# A minibinder against a helix-hairpin-helix protein

The target was a Bacteroidota protein containing a class 1 helix-hairpin-helix DNA-binding motif, and the sequence used may represent only one domain.

Target sequence: MLDNKEIIRQINLYAAVLELKGENEFRIRSYNNAVFSLERLEEPLFGKSLAELEKMPGIGKAIAAKIDEANREGMFHQLREALENFPPGVIDMLGIEGLGTKKVRILWQELGIEDTEQLLQACENNQIAELKGFGKKTQENIRQALLFRQASANKLHCDEAEVLAAQLEQYLRQTYPGIQLST

Starting binder, 69 residues: GKEEVIEILREVLARHPNFEDIKALIEYFEKHYVDEALEEVAEKLKENADNPYGVMDVFIEYFEKYGDR

Here is the predicted structure of the unmutated complex.
């Protein structure tokens, strides 16, 4: 069962992937505008038919179709396919405090950084501070966020995959209250 | 055509003059050669013309198909 926050999260994530890939800016803007409309809704999206979704203010047929599919399948297929064909470590960098899609795109495209381990190494080698838009303060903030994240992960027990899954669920629940992670 | 799309967008912008993304769309269509599926887009815009966020939704599928120009 998906709540509105999970639907909005999926659309935001898809827009972020499009931006990381350098897709057409109006395509990206259209998703961002849809998010703005969805954030203002005071009623649940789950349980509405496609026809009902299409009639909601600020929701057009394209977004309604994606919401309808997410309600039925857990995730709309365009997002699923984008995630299957995209470096997952680049997605992980979006979770680092202070890193938006523009900064992550720069790290990925200009330095070839594809995960948080590579990002930490680049911070320790003073490579991030030299990028336009970053600087030494931003690099240090990123480094500290990565070290904090690493320290938390070092409490892993012998079933590390299970522990990582639980940590991710807890983070998502704390960051996005009301998120539905399993049925 | 293109002129009909721009006219509809201008009418929406007139009702929502601070909606910068629609203003940017008008400028895009004025500056670029665009001839794909414009009649279909115009029909979809008329169906969504009462809310600028719904108008932007029309362009999700349009630019997915035609937006790499």
């Amino acid at each position: 069962m998906l709540d509105n926050k999970e639907i909005i999260r999926q659309i935001n994530l898809y827009a972020a992937v499009l931006e990381l890939k350098g897709e057409n800016e109006f395509r990206i803007r259209s998703y961002n505008n849809a998010v703005f409309s969805l954030e203002r809704l005071e009623e649940p999206l789950f349980g509405k038919s496609l026809a009902e979704l299409e009639k909601m203010p600020g929701i057009g047929k394209a977004i309604a179709a994606k919401i309808d599919e997410a309600n039925r399948e857990g995730m709309f297929h365009q997002l699923r396919e984008a995630l299957e064909n995209f470096p997952p470590g680049v997605i992980d960098m979006l979770g680092i405090e202070g890193l938006g899609t523009k900064k992550v795109r720069i790290l990925w495209q200009e330095l070839g950084i594809e995960d948080t381990e590579q990002l930490l190494q680049a911070c320790e080698n003073n490579q991030i501070a030299e990028l336009k838009g970053f600087g030494k303060k931003t690099q240090e903030n990123i480094r500290q966020a990565l070290l904090f994240r690493q320290a938390s992960a070092n409490k892993l027990h012998c079933d590390e995959a299970e522990v990582l899954a639980a940590q991710l669920e807890q983070y998502l629940r704390q960051t996005y209250p009301g998120i539905q992670l399993s049925t | 055509g293109k002129e009909e799309v721009i006219e509809i967008l201008r009418e929406v912008l007139a009702r929502h003059p601070n909606f910068e993304d629609i203003k940017a769309l008008i400028e895009y269509f004025e500056k670029h050669y665009v001839d794909e599926a414009l009649e279909e887009v115009a029909e979809k815009l008329k169906e969504n013309a009462d809310n600028p966020y719904g108008v932007m939704d029309v362009f999700i599928e349009y630019f997915e198909k035609y937006g790499d120009r």

The target site comprised a helical stretch from F26 to S37, the preceding loop residues E23 and N24, and a loop from P57 to G60 leading into a helix bearing K61, A62, I63 and K66. The binder faced it mainly with helices 2 and 4.

All structures and effects on binding were computed by a structure prediction model, and none was measured. Each trial was compared with the parent, the best design up to that point.

## Helix 4 and the start of helix 2

Trial 1 introduced F19P+D21S+I60V. Binder F19 had rested on target N33, D21 had formed a salt bridge with target R29 and a hydrogen bond with N33, and I60 had nestled among target S30, Y31, A62 and I63. The variant scored far below the parent and had no reliable pose. Losing a charge pair while shrinking nonpolar side chains probably weakened both patches.

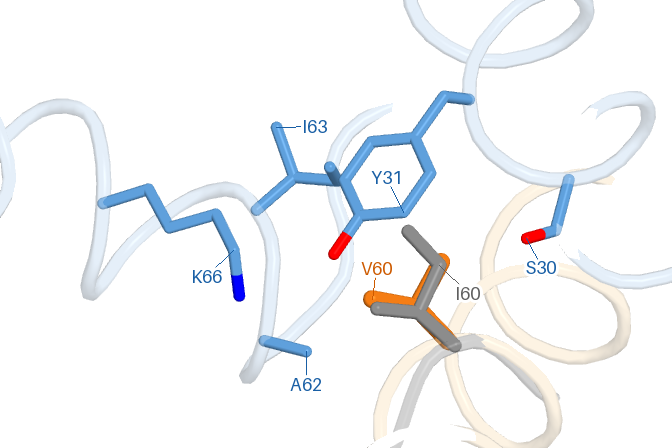
I60V near target S30, Y31, A62 and I63, with the old side chain gray, the new one orange and target residues blue. Each close-up shows one of several predicted models, with close polar atoms joined by dashes; the text follows the consensus of the predictions, so the two can differ.

Trial 2 combined E47P+D57A+E64I. Binder E47 had no stable target contact, D57 hydrogen-bonded to the backbone of target K61, A62 and I63, and E64 paired with target R27. Predicted binding was much weaker, and the binder could not be placed with confidence. A carboxylate suits the exposed backbone NH groups at the start of a helix, which alanine cannot satisfy. Proline may also have disturbed binder helix 3.

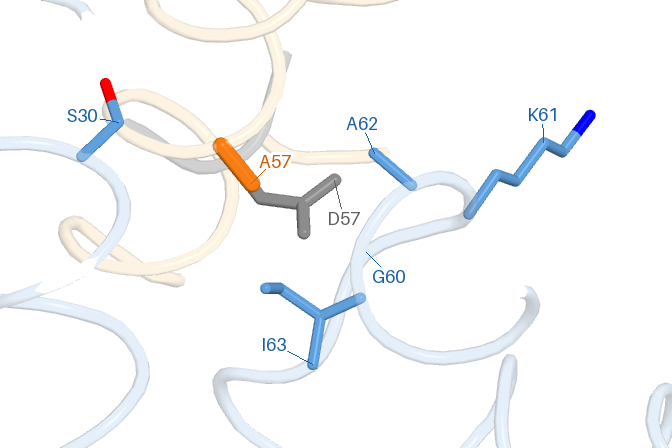
D57A overlaid on the parent's pose, beside target G60, K61, A62 and I63.

In trial 3, M56T+D57T+E64L replaced the same acids along with binder M56, which lay against target S30 and N33. This design was far inferior by the score, with no dependable arrangement of the complex. Removing negative charge opposite a helix start and an arginine was again a plausible cause.

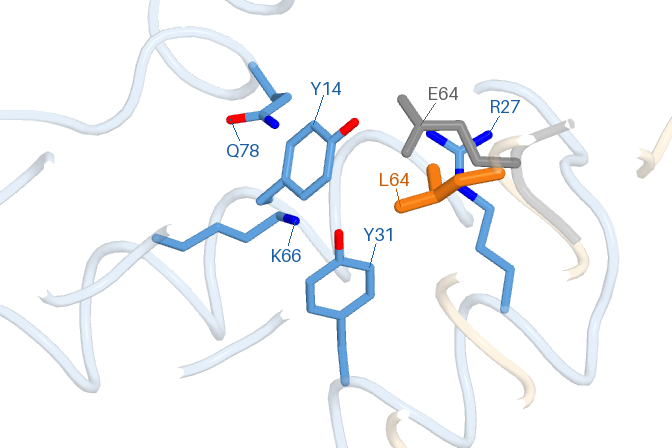
E64L overlaid on the parent's pose, near target R27, Y31 and K66.

Trial 4, F19D+D21M, altered the binder residues facing target R29 and N33. It scored well below the parent, and its docking was uncertain. An acid at position 19 apparently could not make up for losing both the aromatic ring and the D21 carboxylate.

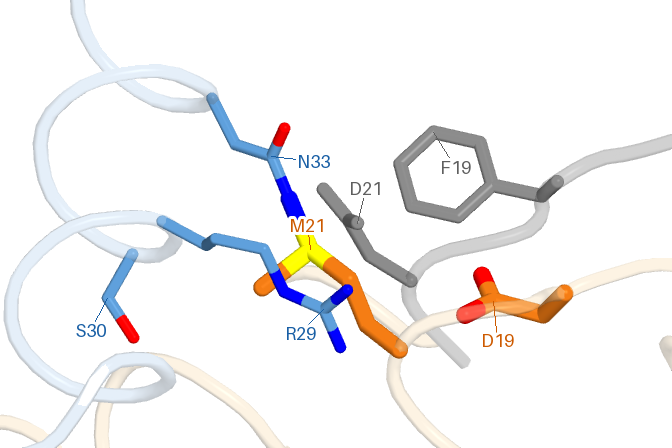
F19D+D21M beside target R29, S30 and N33.

Trial 5 made F19E+L25I+F63Y. Besides F19 on target N33, this changed binder L25, which touched target F26, and F63, which lay against target N24, F26 and R27. Predicted binding was far weaker, with no trustworthy pose. Although L25I and F63Y looked conservative, altered branching or an added hydroxyl could have spoiled the fit around target F26, and the lost F19 ring may have mattered too.

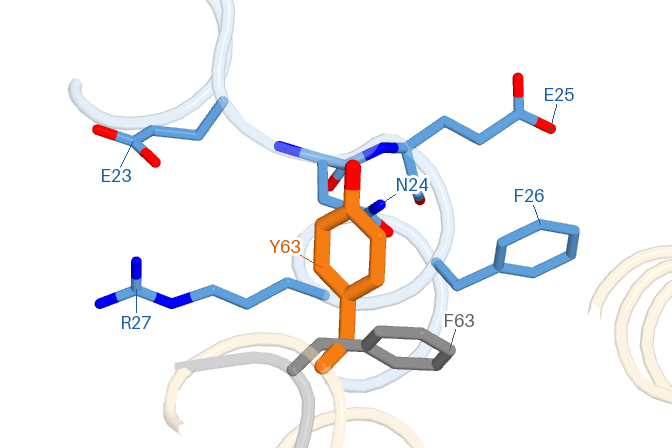
F63Y overlaid on the parent's pose, near target N24, F26 and R27.

## The face opposite target S30 and Y31

Trial 6 paired K44R+M56F. Binder K44 had no lasting target contact, while M56 packed against target S30 and N33 and made a backbone hydrogen bond to S30. The variant was superior by the score and became the parent. F56 kept the packing without that bond, and R44 grazed target K61. Binder E64 stopped packing against target R27 but gained a hydrogen bond to Y31 and a salt bridge with K66. The rigid ring may have covered the target helix better, although neither mutation was tested alone.

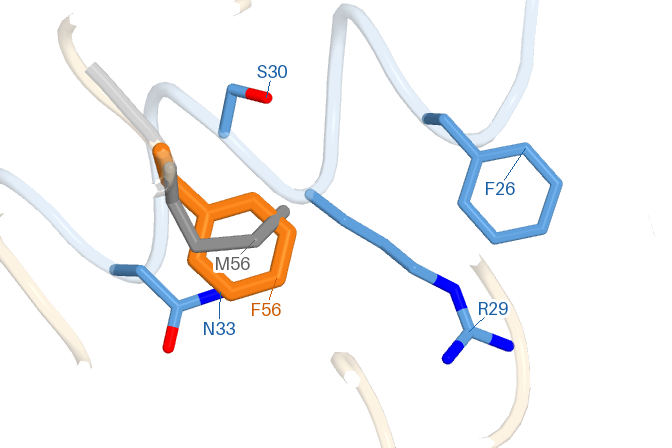
M56F beside target F26, R29, S30 and N33.

Trial 7 applied F56I+F63S+E64D to the binder residues facing target S30 and N33, the F26 patch, and Y31 and K66, respectively. It fell far below the parent's score and gave no credible complex. Removing both rings probably cost much of the packing, and any separate effect of the shorter acid could not be distinguished.

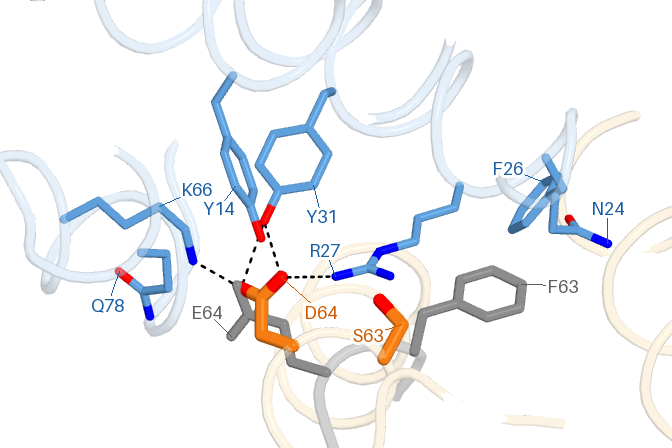
F63S+E64D near target N24, F26, R27, Y31 and K66.

Trial 8 tested Y53F+F63Y+E64Q. Binder Y53 had lain on target N33 and F36, F63 on the F26 patch, and E64 against Y31 and K66. Despite the similar shapes, predicted binding was much weaker and the pose was unresolved. Glutamine can hydrogen-bond but cannot form a salt bridge, which offered one explanation, and either hydroxyl change offered another.

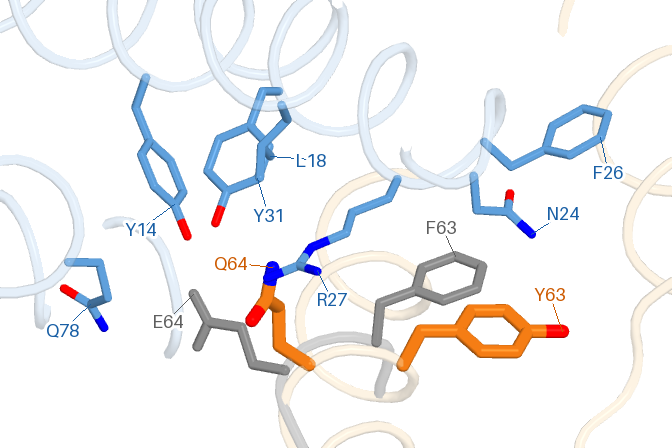
F63Y+E64Q overlaid on the parent's pose, near target N24, F26, R27 and Y31.

Trial 9, F56L+D57W+I60V, changed the middle of binder helix 4, which contacted target S30, Y31, N33 and the backbone from G60 to I63. The result was greatly inferior by the score, without a convincing pose. Tryptophan was probably too bulky for the aspartate's place and could not accept its hydrogen bonds.

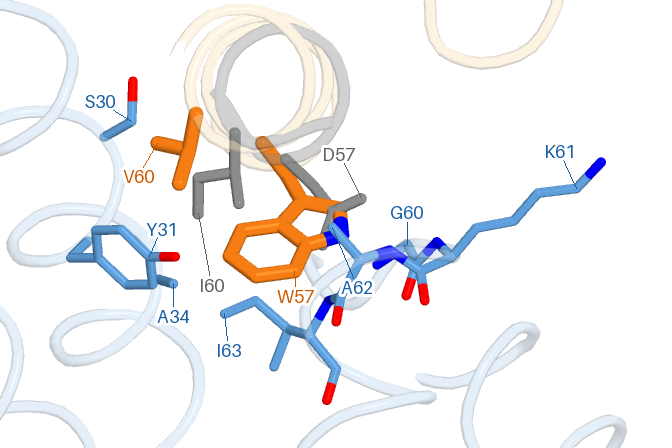
D57W+I60V overlaid on the parent's pose, near target S30, Y31 and G60 to I63.

Trial 10 made A37G+F56M+I60V. Binder A37 sat in a loop without stable target contact, F56 covered target S30 and N33, and I60 touched S30, Y31, A62 and I63. The variant scored below the parent. M56 regained the backbone hydrogen bond to target S30 but lacked the ring's packing, and V60 retained only Y31. Binder Y53 gained contact with target G58, while F19 lost N33. Thinner packing at the center was the likely cost.

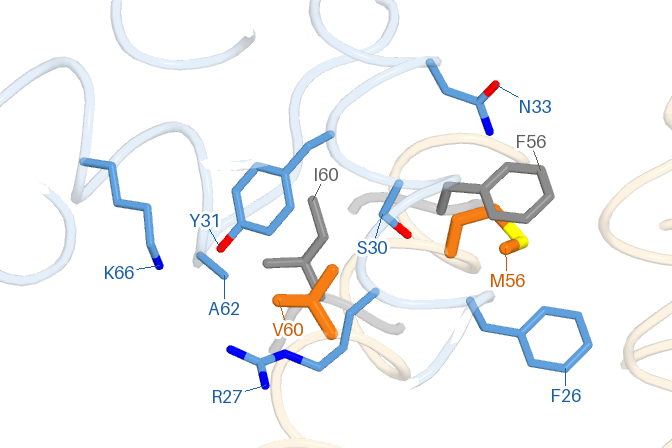
F56M+I60V near target S30, Y31, N33 and A62.

In trial 11, F63Y+E64V changed the binder ring beside target F26 and the acid bound to target Y31 and K66. Predicted binding was far weaker, and no reliable pose emerged. Valine could make neither polar contact and is a poor helix former. Tyrosine at position 63 had again accompanied a large loss, though never by itself.

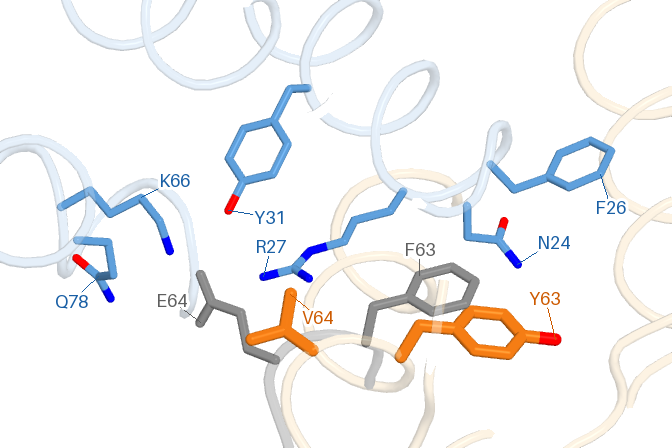
F63Y+E64V overlaid on the parent's pose, near target F26, R27, Y31 and K66.

## Around target R29 and the G58 loop

Trial 12 introduced A24D+G54V. Binder A24 had touched target F26, and G54 had only brushed target G58. This design scored above the parent and replaced it. D24 kept the contact with target F26 and formed a salt bridge with R29, while V54 packed against G58. Binder F56 gained a backbone hydrogen bond to target S30, whereas D21 lost its packing on R29 and D57 its hydrogen bond to G60. The gain could have come from the new charge pair or from valine filling space beside the glycine.

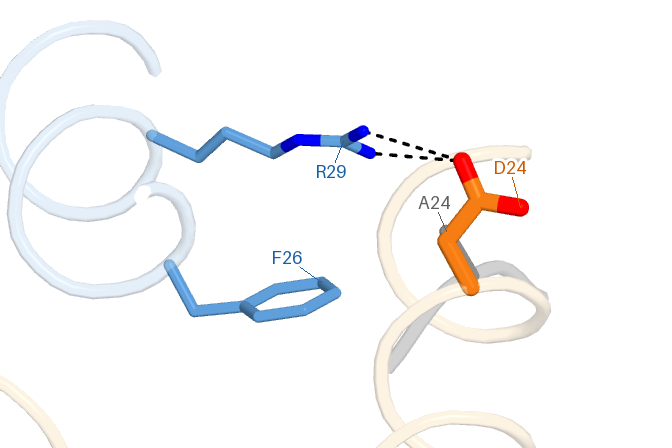
A24D beside target F26 and R29.

Trial 13 combined D24K+A37G+N51D. Binder D24 had paired with target R29, A37 had no stable contact, and N51 had skimmed target G58. Predicted binding was stronger, and all three mutations were carried forward. K24 packed against target F26 and R29 despite the nearby like charge, G37 made no stable contact, and D51 hydrogen-bonded to the backbone of target G58. That bond and lysine's long nonpolar stem may have outweighed the repulsion. The salt bridge at position 24 had evidently been dispensable.

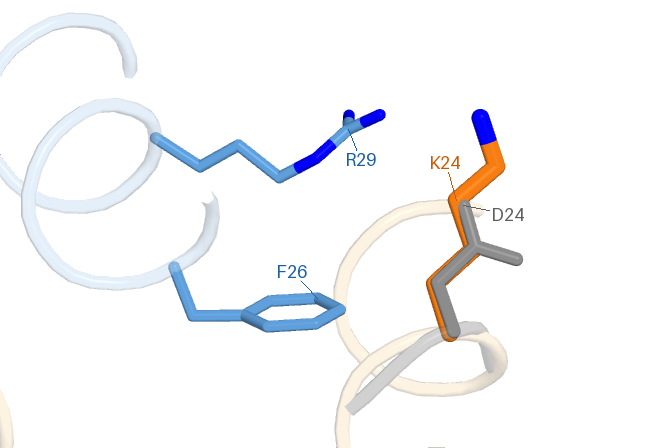
D24K beside target F26 and R29.

Trial 14 made E47M+D57Y+F63H. Binder E47 lacked a stable target contact, D57 bound the backbone from target G60 to I63, and F63 lay against target N24, F26 and R27. The variant was far inferior by the score and could not be docked reliably. As with the other replacements of D57, the lost carboxylate was a likely cause, perhaps compounded by the smaller, more polar ring at position 63.

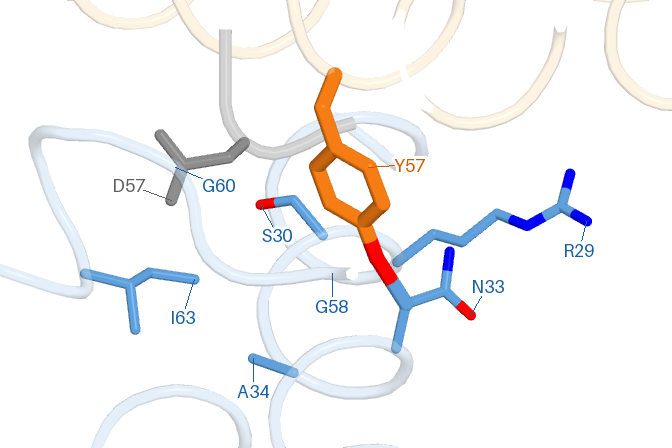
D57Y near target S30, N33, G58, G60 and I63.

## The binder's C-terminal region

Trial 15 tested H32T+E64D+G67P. Binder H32 and G67 had no stable target contacts in this parent, while E64 bound target Y31 and K66. The variant scored above the parent and took its place. D64 formed salt bridges with both target R27 and K66, and it packed against and hydrogen-bonded to Y31. P67 lightly touched target E23 and R27, and T32 made no stable contact. Binder R69 gained a backbone hydrogen bond to target N24, while F56 lost its bond to S30 and E61 its packing on A62. The shorter acid may have fitted better between the basic residues, and proline may have steadied the tail. Given trial 7, E64D did not guarantee a gain.

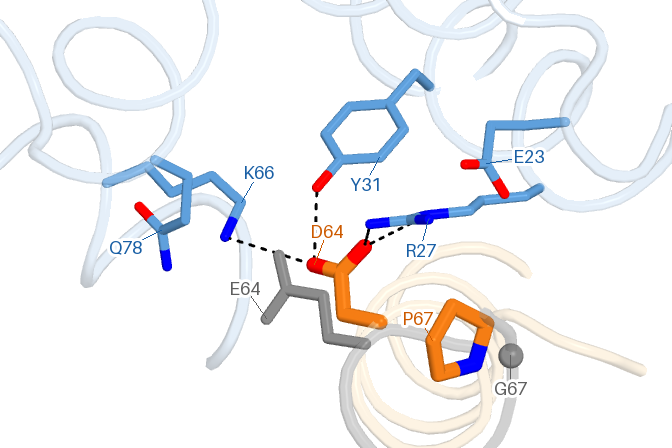
E64D+G67P near target E23, R27, Y31 and K66.

Trial 16 applied F59L+E61Y+D64S. Binder F59 and E61 had only grazed target S30 and A62, respectively, while D64 engaged R27, Y31 and K66. Predicted binding was much weaker, and the pose was uncertain. The loss of the salt bridges to uncharged serine was the most evident explanation.

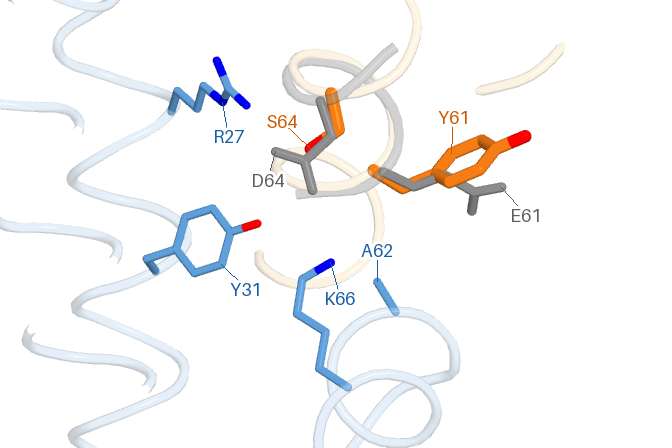
E61Y+D64S overlaid on the parent's pose, near target R27, Y31, A62 and K66.

## What the target favored

The best design came from trial 15. It scored far above the start, had a confidently predicted interface, and carried A24K+H32T+A37G+K44R+N51D+G54V+M56F+E64D+G67P.

Final sequence: GKEEVIEILREVLARHPNFEDIKKLIEYFEKTYVDEGLEEVAERLKENADDPYVVFDVFIEYFDKYPDR

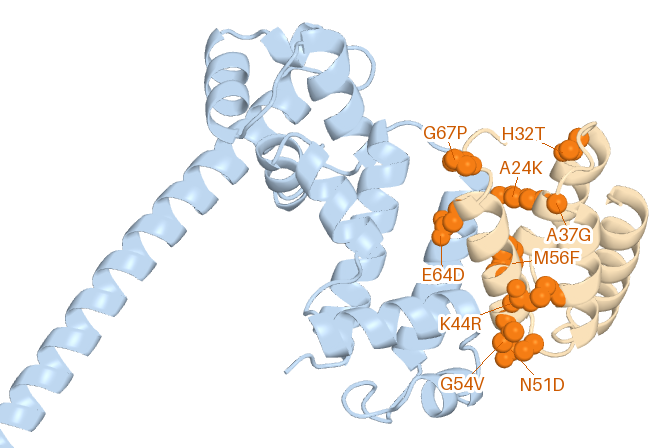
The final complex, with the target pale blue, the binder pale orange and side chains that differ from the start as orange spheres.

Because mutations always came in groups, preferences at single positions remained inferences. The predictions favored aspartate at binder position 57 against the backbone of target K61 to I63, and an acid at 64, aspartate in the best design, near target R27, Y31 and K66. Between them they favored the full bulk of I60, flanked by F56 over target S30 and N33 and by F63 against target F26.

At the edges, the favored design kept binder F19, D21 and Y53 around target R29, N33 and F36, and L25 and Y28 on target F26. It added D51 and V54 at target G58, while position 24 accepted either charge. The changes to avoid, by these predictions, were removing the charge at binder positions 21, 57 or 64, shortening I60, and replacing F19 or F63, even with tyrosine at 63.